Binder design against a DsrE family protein

The target was a DsrE family protein from Rhodospirillales.

Target sequence: MMRVMGITLADRSFERAHHAFVLAAGALALGREVVLFGGGLSVAALCRDWSSLDDVGLDQMFQSRGVAGFETLRSAIFELGGEVLACEAGMKASGLTQADLCPSVRICGVTTFLERTIDAQILSL

Starting minibinder sequence: MLKLSPLLFVIFSLGNLKTIDRMLRSKKFRKIVRKHLRKHYGIVVPEEGAREQLRKILHEMYREYKREERERNQ

Predicted complex (target, then binder):
């Protein structure tokens, strides 16, 4: 059994969220189980409309250079069965509800993430 | 050349022939890719013997992807 990879985010950075998705997609593609937790204001990266992230214009630049875009990475993560969690406190702080999130994303508290990632490899971005 | 699905694009851009072969060891991954090939390309790969058929198809697609990537960067 390969170790679970737990990935956390905390801010509105497009770049950090994009890189977290690269790591998640890569780990899933190698057959690892992934739990991705959007803490704090990073819940914005888990919304259907992610335009509130900082520096979102980089997405078009990345794609023009052959780097997978934000939506492309998220689509792969969901399809490969990545578990994606949005911090309940972060949702409240951002004034967001379940309707704002991508359909597969579940709202939970940080203790759910910590419980799911006991003994996991943890990456904090 | 056919457009890559979002999933295949991510797999090819982050990986290589070796990682594709490793992923094909997984029955779950083979089911996902069979569904995508049917949906996006009309290619039907039966479950029996799927690993080898998928390997041939994905390797050909990957090589074409890398060829196009090199040409785009010239």
């Amino acid at each position: 059994m390969m170790r679970v990879m737990g990935i956390t985010l905390a801010d509105r950075s497009f770049e950090r969220a994009h890189h977290a998705f690269v790591l998640a997609a890569g780990a899933l593609a190698l057959g690892r189980e992934v739990v991705l937790f959007g803490g704090g204001l990073s819940v914005a990266a888990l919304c259907r409309d992610w335009s509130s992230l900082d520096d979102v214009g980089l997405d078009q630049m990345f794609q023009s250079r052959g780097v997978a875009g934000f939506e492309t990475l998220r689509s792969a993560i969901f399809e490969l069965g990545g578990e994606v969690l949005a911090c309940e406190a972060g949702m409240k702080a951002s004034g967001l509800t379940q309707a704002d999130l991508c359909p597969s994303v579940r709202i939970c508290g940080v203790t759910t993430f910590l419980e799911r990632t006991i003994d996991a490899q943890i990456l904090s971005l | 050349m056919l457009k890559l699905s979002p999933l295949l694009f991510v797999i090819f851009s982050l990986g290589n022939l070796k990682t594709i072969d490793r992923m094909l060891r997984s029955k779950k991954f083979r089911k996902i890719v069979r569904k995508h090939l049917r949906k996006h390309y009309g290619i039907v790969v039966p479950e029996e013997g799927a690993r080898e058929q998928l390997r041939k198809i994905l390797h050909e697609m990957y090589r074409e992807y890398k060829r196009e990537e090199r040409e785009r960067n010239q």

All structures and binding outcomes described here were predicted by computation, and none was measured.

Trial 1. Changing binder leucine 7 to lysine, serine 13 to glutamine and arginine 22 to glutamate left a far weaker predicted binder than the reference, meaning the best design so far, here the starting one. Leu7, on helix 1, had packed against target Ala76, Glu79 and Leu80, while Ser13 grazed target Ala68 and Arg22 grazed target Leu30. The variant could not be placed reliably on the target. A charge in Leu7's largely nonpolar site was one plausible cause.

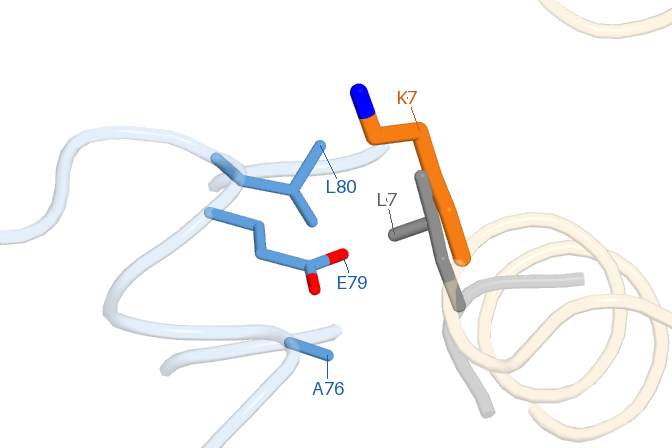
Leucine 7 to lysine, with the old side chain gray, the new one orange, and target Ala76, Glu79 and Leu80 blue. Each close-up shows one of several predicted models, with close polar atoms joined by dashes; the text goes by what most predictions agree on, which may be fewer bonds.

Trial 2. After phenylalanine 9 to aspartate, isoleucine 20 to leucine and histidine 36 to phenylalanine, predicted affinity was greatly reduced. Binder Phe9 had rested on target Ala68, and His36, on helix 3, had hydrogen-bonded to target Glu79; Ile20 had no consistent contact. No dependable complex emerged, so losing either the ring at 9 or the hydrogen bond at 36 could have mattered.

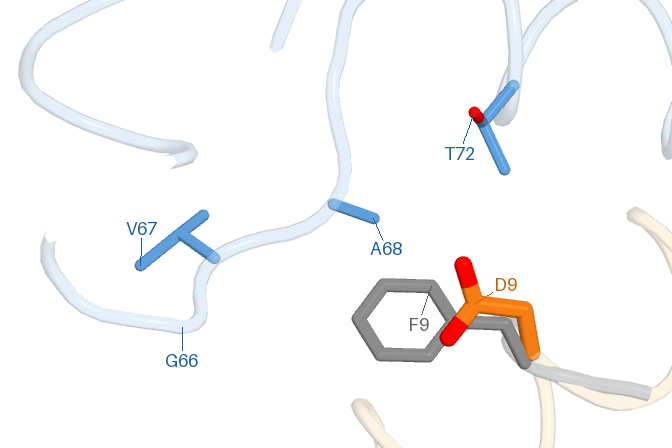
Phenylalanine 9 to aspartate, beside target Gly66, Val67, Ala68 and Thr72.

Trial 3. In the variant combining leucine 7 to aspartate, serine 13 to tryptophan and arginine 22 to leucine, interaction with the target was predicted to be disfavoured. Its binding position was uncertain. Aspartate probably packed poorly against target Ala76 and Leu80 and may have repelled Glu79, though its effect was not isolated.

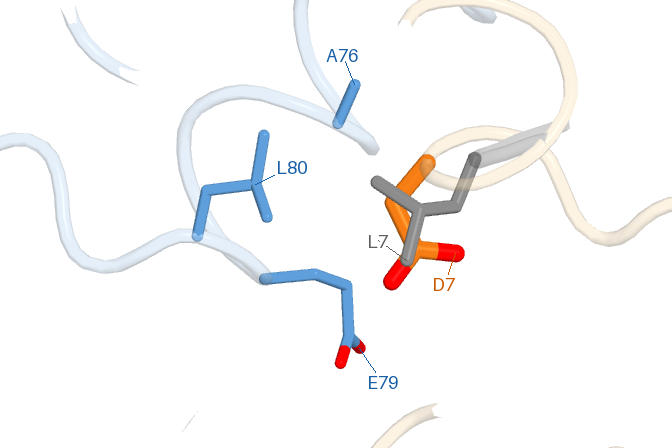
Leucine 7 to aspartate, beside target Ala76, Glu79 and Leu80.

Trial 4. With phenylalanine 9 to methionine, serine 13 to methionine and lysine 28 to leucine, the binder was expected to bind less tightly. Met9 lay against target Thr72 instead of Ala68, Met13 reached target Val67 and Ala68, and Leu28 lost the lysine's faint contact with target Leu80. Added packing at 13 was apparently insufficient, perhaps because flexible methionine was a poor replacement for the ring at 9.

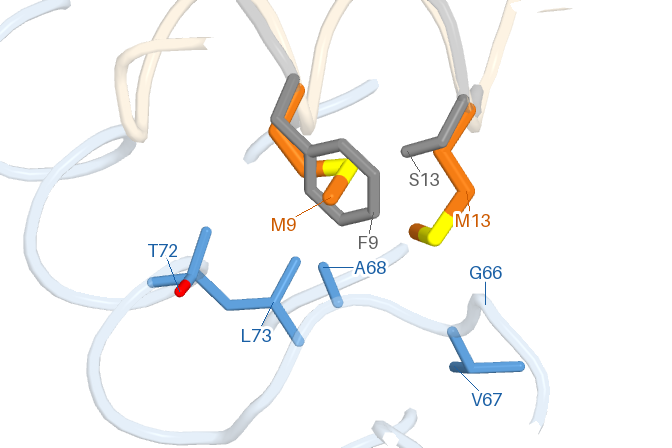
Phenylalanine 9 and serine 13 to methionine, near target Val67, Ala68 and Thr72.

Trial 5. Introducing phenylalanine 9 to asparagine, valine 10 to phenylalanine and lysine 28 to phenylalanine brought a steep decline in predicted binding. Binder Val10 had nestled among target Thr72, Leu73 and Ala76, where phenylalanine may have been too bulky. The ring at 9 was also gone, and without a reliable bound structure the causes remained unresolved.

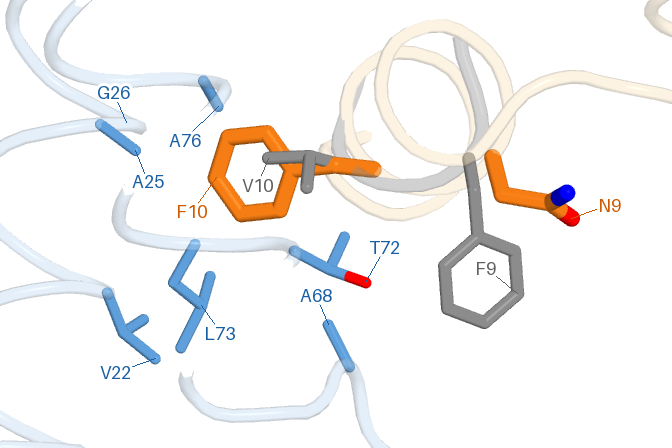
Valine 10 to phenylalanine and phenylalanine 9 to asparagine, near target Ala25, Ala68, Thr72, Leu73 and Ala76.

Trial 6. Relative to the reference, isoleucine 32 to arginine made a poorer predicted binder. Ile32, on helix 3, had packed against target Leu80. Arginine kept that contact and added hydrogen bonds to the backbone of target Glu79 and Leu80. These apparently did not repay the cost of replacing a compact hydrophobic side chain with a flexible, charged one.

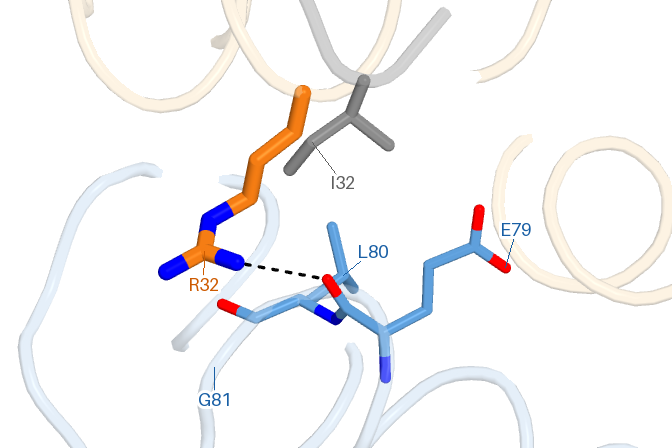
Isoleucine 32 to arginine, beside target Glu79, Leu80 and Gly81.

Trial 7. Changing proline 6 to isoleucine, phenylalanine 9 to serine and phenylalanine 29 to serine left a much weaker predicted binder. Pro6 had only brushed target Thr72 and Ser75, whereas Phe9 had covered target Ala68 and Phe29 target Leu80. The variant found no convincing placement, possibly because the serines removed too much nonpolar surface at once.

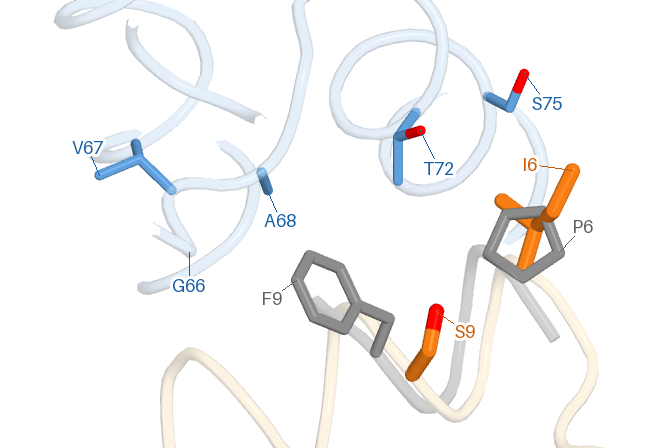
Proline 6 to isoleucine and phenylalanine 9 to serine, near target Ala68, Thr72 and Ser75.

Trial 8. After phenylalanine 9 to tyrosine, serine 13 to glutamine and valine 44 to aspartate, predicted affinity improved, and this design became the reference. Tyr9 kept the packing on target Ala68, added Thr72 and hydrogen-bonded to the Gly66 backbone. Gln13 bonded to the backbone of target Gly66 and Ala68 while lying against Val67 and Ala68. Binder loop position 44 had no consistent contact in either form. The gain probably came from longer polar side chains reaching the target loop's exposed backbone, though no substitution was tested alone.

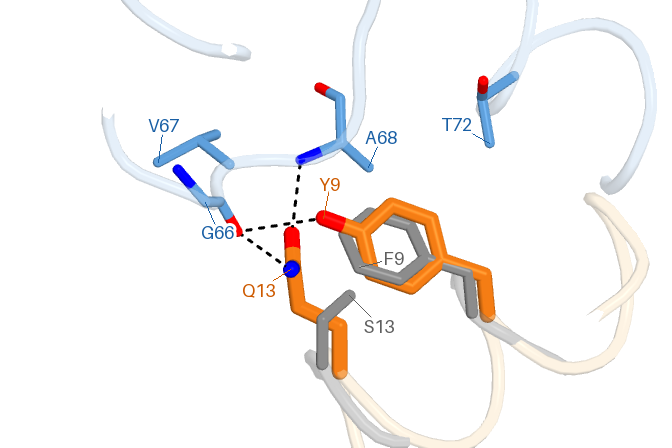
Phenylalanine 9 to tyrosine and serine 13 to glutamine, beside target Gly66, Val67, Ala68 and Thr72.

Trial 9. In the variant carrying leucine 7 to histidine, isoleucine 11 to phenylalanine and methionine 23 to tyrosine, the modelled interaction was strongly disfavoured. Leu7 had occupied its site by target Ala76, Ile11 had skimmed target Leu80, and Met23, on helix 2, had rested on target Ala29. No trustworthy complex resulted; rigid rings may have fitted this surface badly.

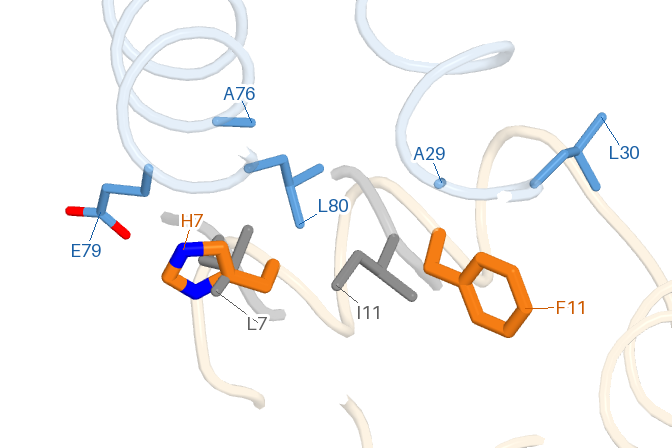
Leucine 7 to histidine and isoleucine 11 to phenylalanine, near target Ala29, Ala76, Glu79 and Leu80.

Trial 10. With histidine 36 to asparagine, the binder was expected to bind more tightly, and the substitution joined the reference. Asn36 preserved the hydrogen bond to target Glu79 but gave up histidine's packing against it. The smaller amide may have met the carboxylate more comfortably, although the contacts alone did not explain the gain.

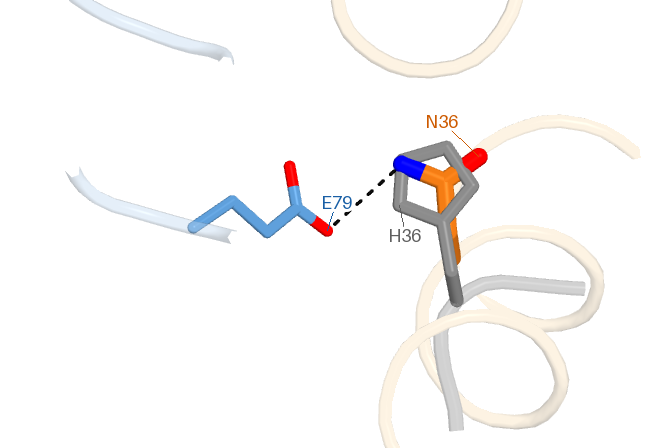
Histidine 36 to asparagine, beside target Glu79.

Trial 11. Introducing valine 10 to serine, arginine 22 to serine and asparagine 36 to serine produced a large decline in computed binding. Ser10 traded packing on target Thr72, Leu73 and Ala76 for a hydrogen bond to the Thr72 backbone. Ser22 lost touch with target Leu30, and Ser36 only grazed target Glu79. Serine seemed too small and polar at 10 and too short at 36.

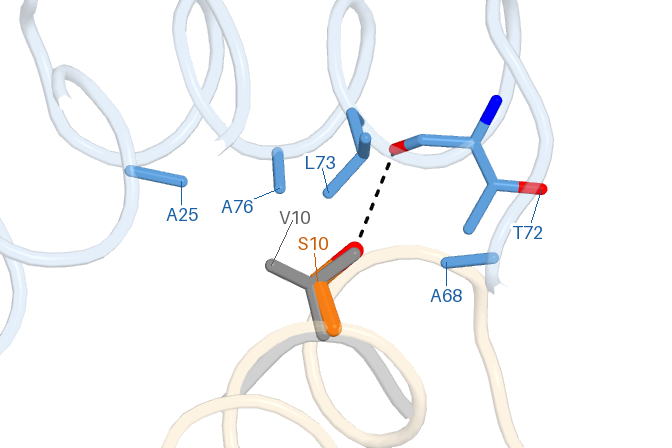
Valine 10 to serine, near target Thr72, Leu73 and Ala76.

Trial 12. Relative to the reference, tyrosine 9 to serine, valine 10 to alanine and arginine 22 to methionine made a far poorer predicted binder. Ser9 lost the bond to target Gly66 and the packing on Ala68, Ala10 scarcely reached valine's former partners, and Met22 brushed target Leu30 as arginine had. Binder Pro6 gained packing on target Ser75, apparently too little to offset the shrunken face of helix 1.

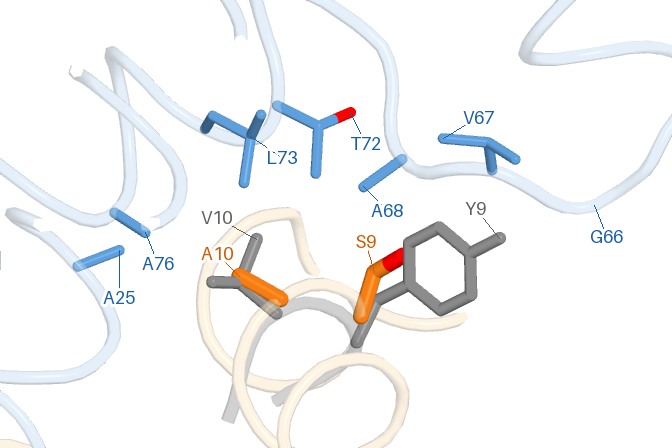
Valine 10 to alanine and tyrosine 9 to serine, near target Gly66, Ala68, Thr72, Leu73 and Ala76.

Trial 13. Changing arginine 38 to lysine left a predicted binder about as good as the reference, which was retained. Neither side chain at this helix 3 position consistently contacted the target, and the positive charge was conserved.

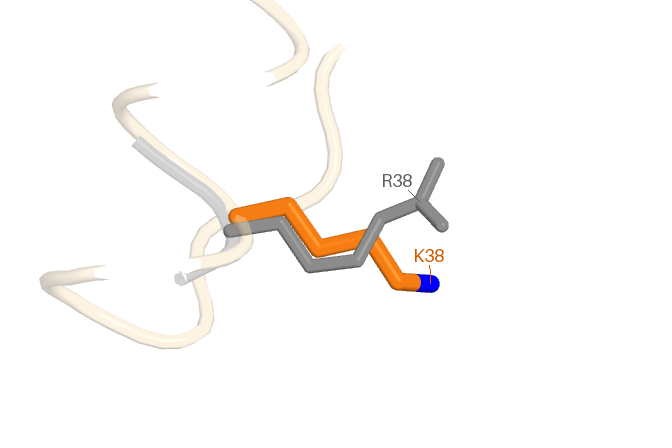
Arginine 38 to lysine, with no target residue close enough to draw.

Trial 14. After phenylalanine 29 to leucine, arginine 38 to lysine and lysine 66 to arginine, computed affinity improved, and all three entered the reference. Where Phe29 had packed against target Leu80, Leu29 lightly touched target Leu28, Ala29, Gly31 and Leu80. Binder Arg22 also settled against target Leu30. Binder positions 38 and 66 made no lasting contact, and Lys38 alone had been neutral. Leu29 was therefore the likeliest contributor, perhaps by letting helix 2 sit closer, though Arg66 could not be excluded.

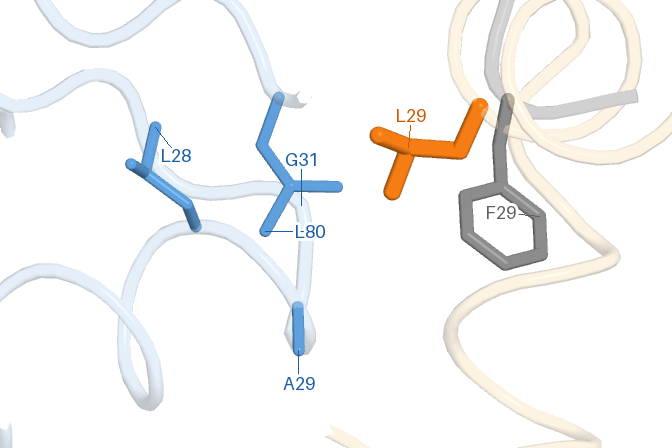
Phenylalanine 29 to leucine, beside target Leu28, Ala29, Gly31 and Leu80.

Trial 15. In the alanine 50 to glutamate variant, the predicted interaction was essentially unaffected, and the reference stood. This helix 4 position had no persistent target contact before or after, so the added charge presumably had little to act on.

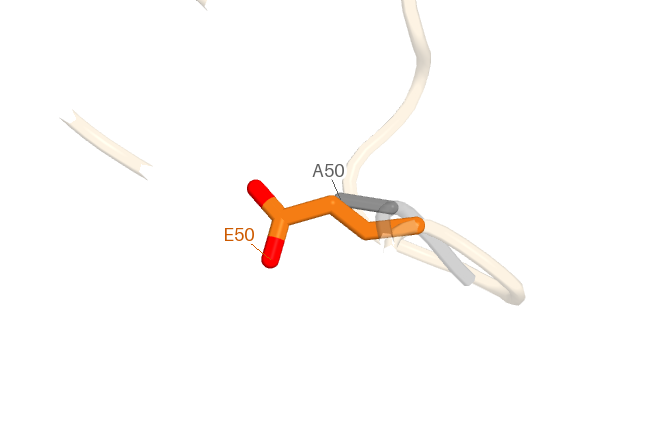
Alanine 50 to glutamate, with no target residue near enough to show.

Trial 16. With tyrosine 9 to glycine, the binder was expected to bind less tightly, so Tyr9 stayed. Glycine lost the hydrogen bond to target Gly66 and the packing on Ala68 and Thr72. This single substitution supported a direct role for tyrosine, although glycine may also have loosened helix 1.

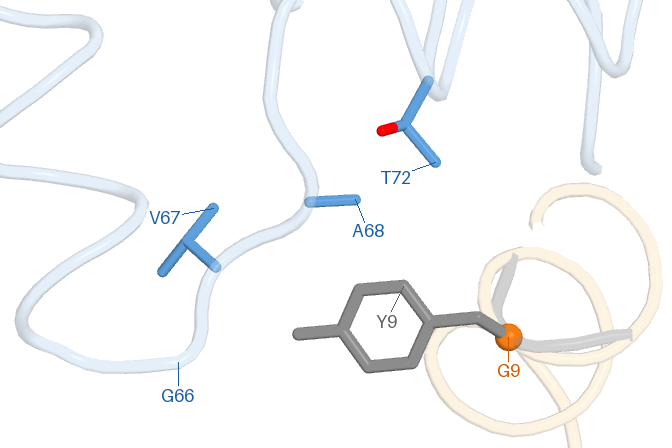
Tyrosine 9 to glycine, beside target Gly66, Val67, Ala68 and Thr72.

The best design came from trial 14 and carried Tyr9, Gln13, Leu29, Asn36, Lys38, Asp44 and Arg66 as its substitutions. It was predicted to bind far better than the start, with a confidently modelled interface.

Final sequence: MLKLSPLLYVIFQLGNLKTIDRMLRSKKLRKIVRKNLKKHYGIDVPEEGAREQLRKILHEMYREYRREERERNQ

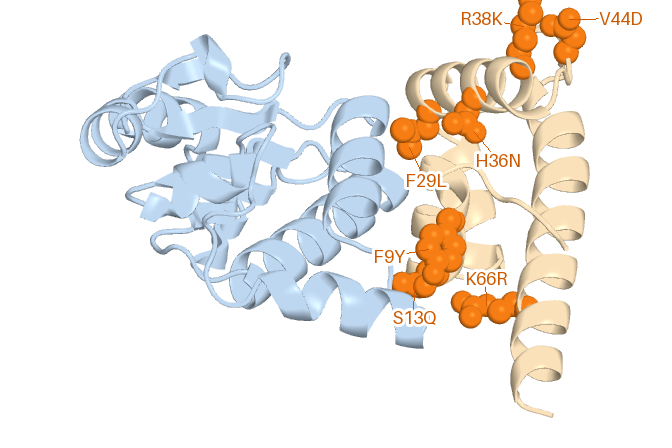
The final complex, with the target pale blue, the binder pale orange and side chains that differ from the start as orange spheres.

Overall, the predictions favoured modestly sized aliphatic side chains against the target helix spanning Thr72 to Leu80, supplied by binder Leu7, Val10 and Ile32. Around them they favoured neutral hydrogen-bonding groups with sufficient reach: Tyr9 and Gln13 for the backbone of the target's Gly66 to Ala68 loop, and Asn36 for target Glu79. Binder Leu14, which was never varied, covered target Val22 and Ala25, while Met23 met target Ala29 and Arg22 met target Leu30. Leucine appeared preferable to phenylalanine at 29.

The clearest things to avoid were arginine at 32 and glycine at 9, each predicted to weaken binding on its own. Combined substitutions also argued, less directly, against charge or histidine at 7, other nonaromatic residues at 9, much larger or smaller residues at 10, and serine or phenylalanine at 36. New hydrogen bonds accompanied a predicted gain only where the hydrophobic side chains at 7, 10 and 32 were preserved.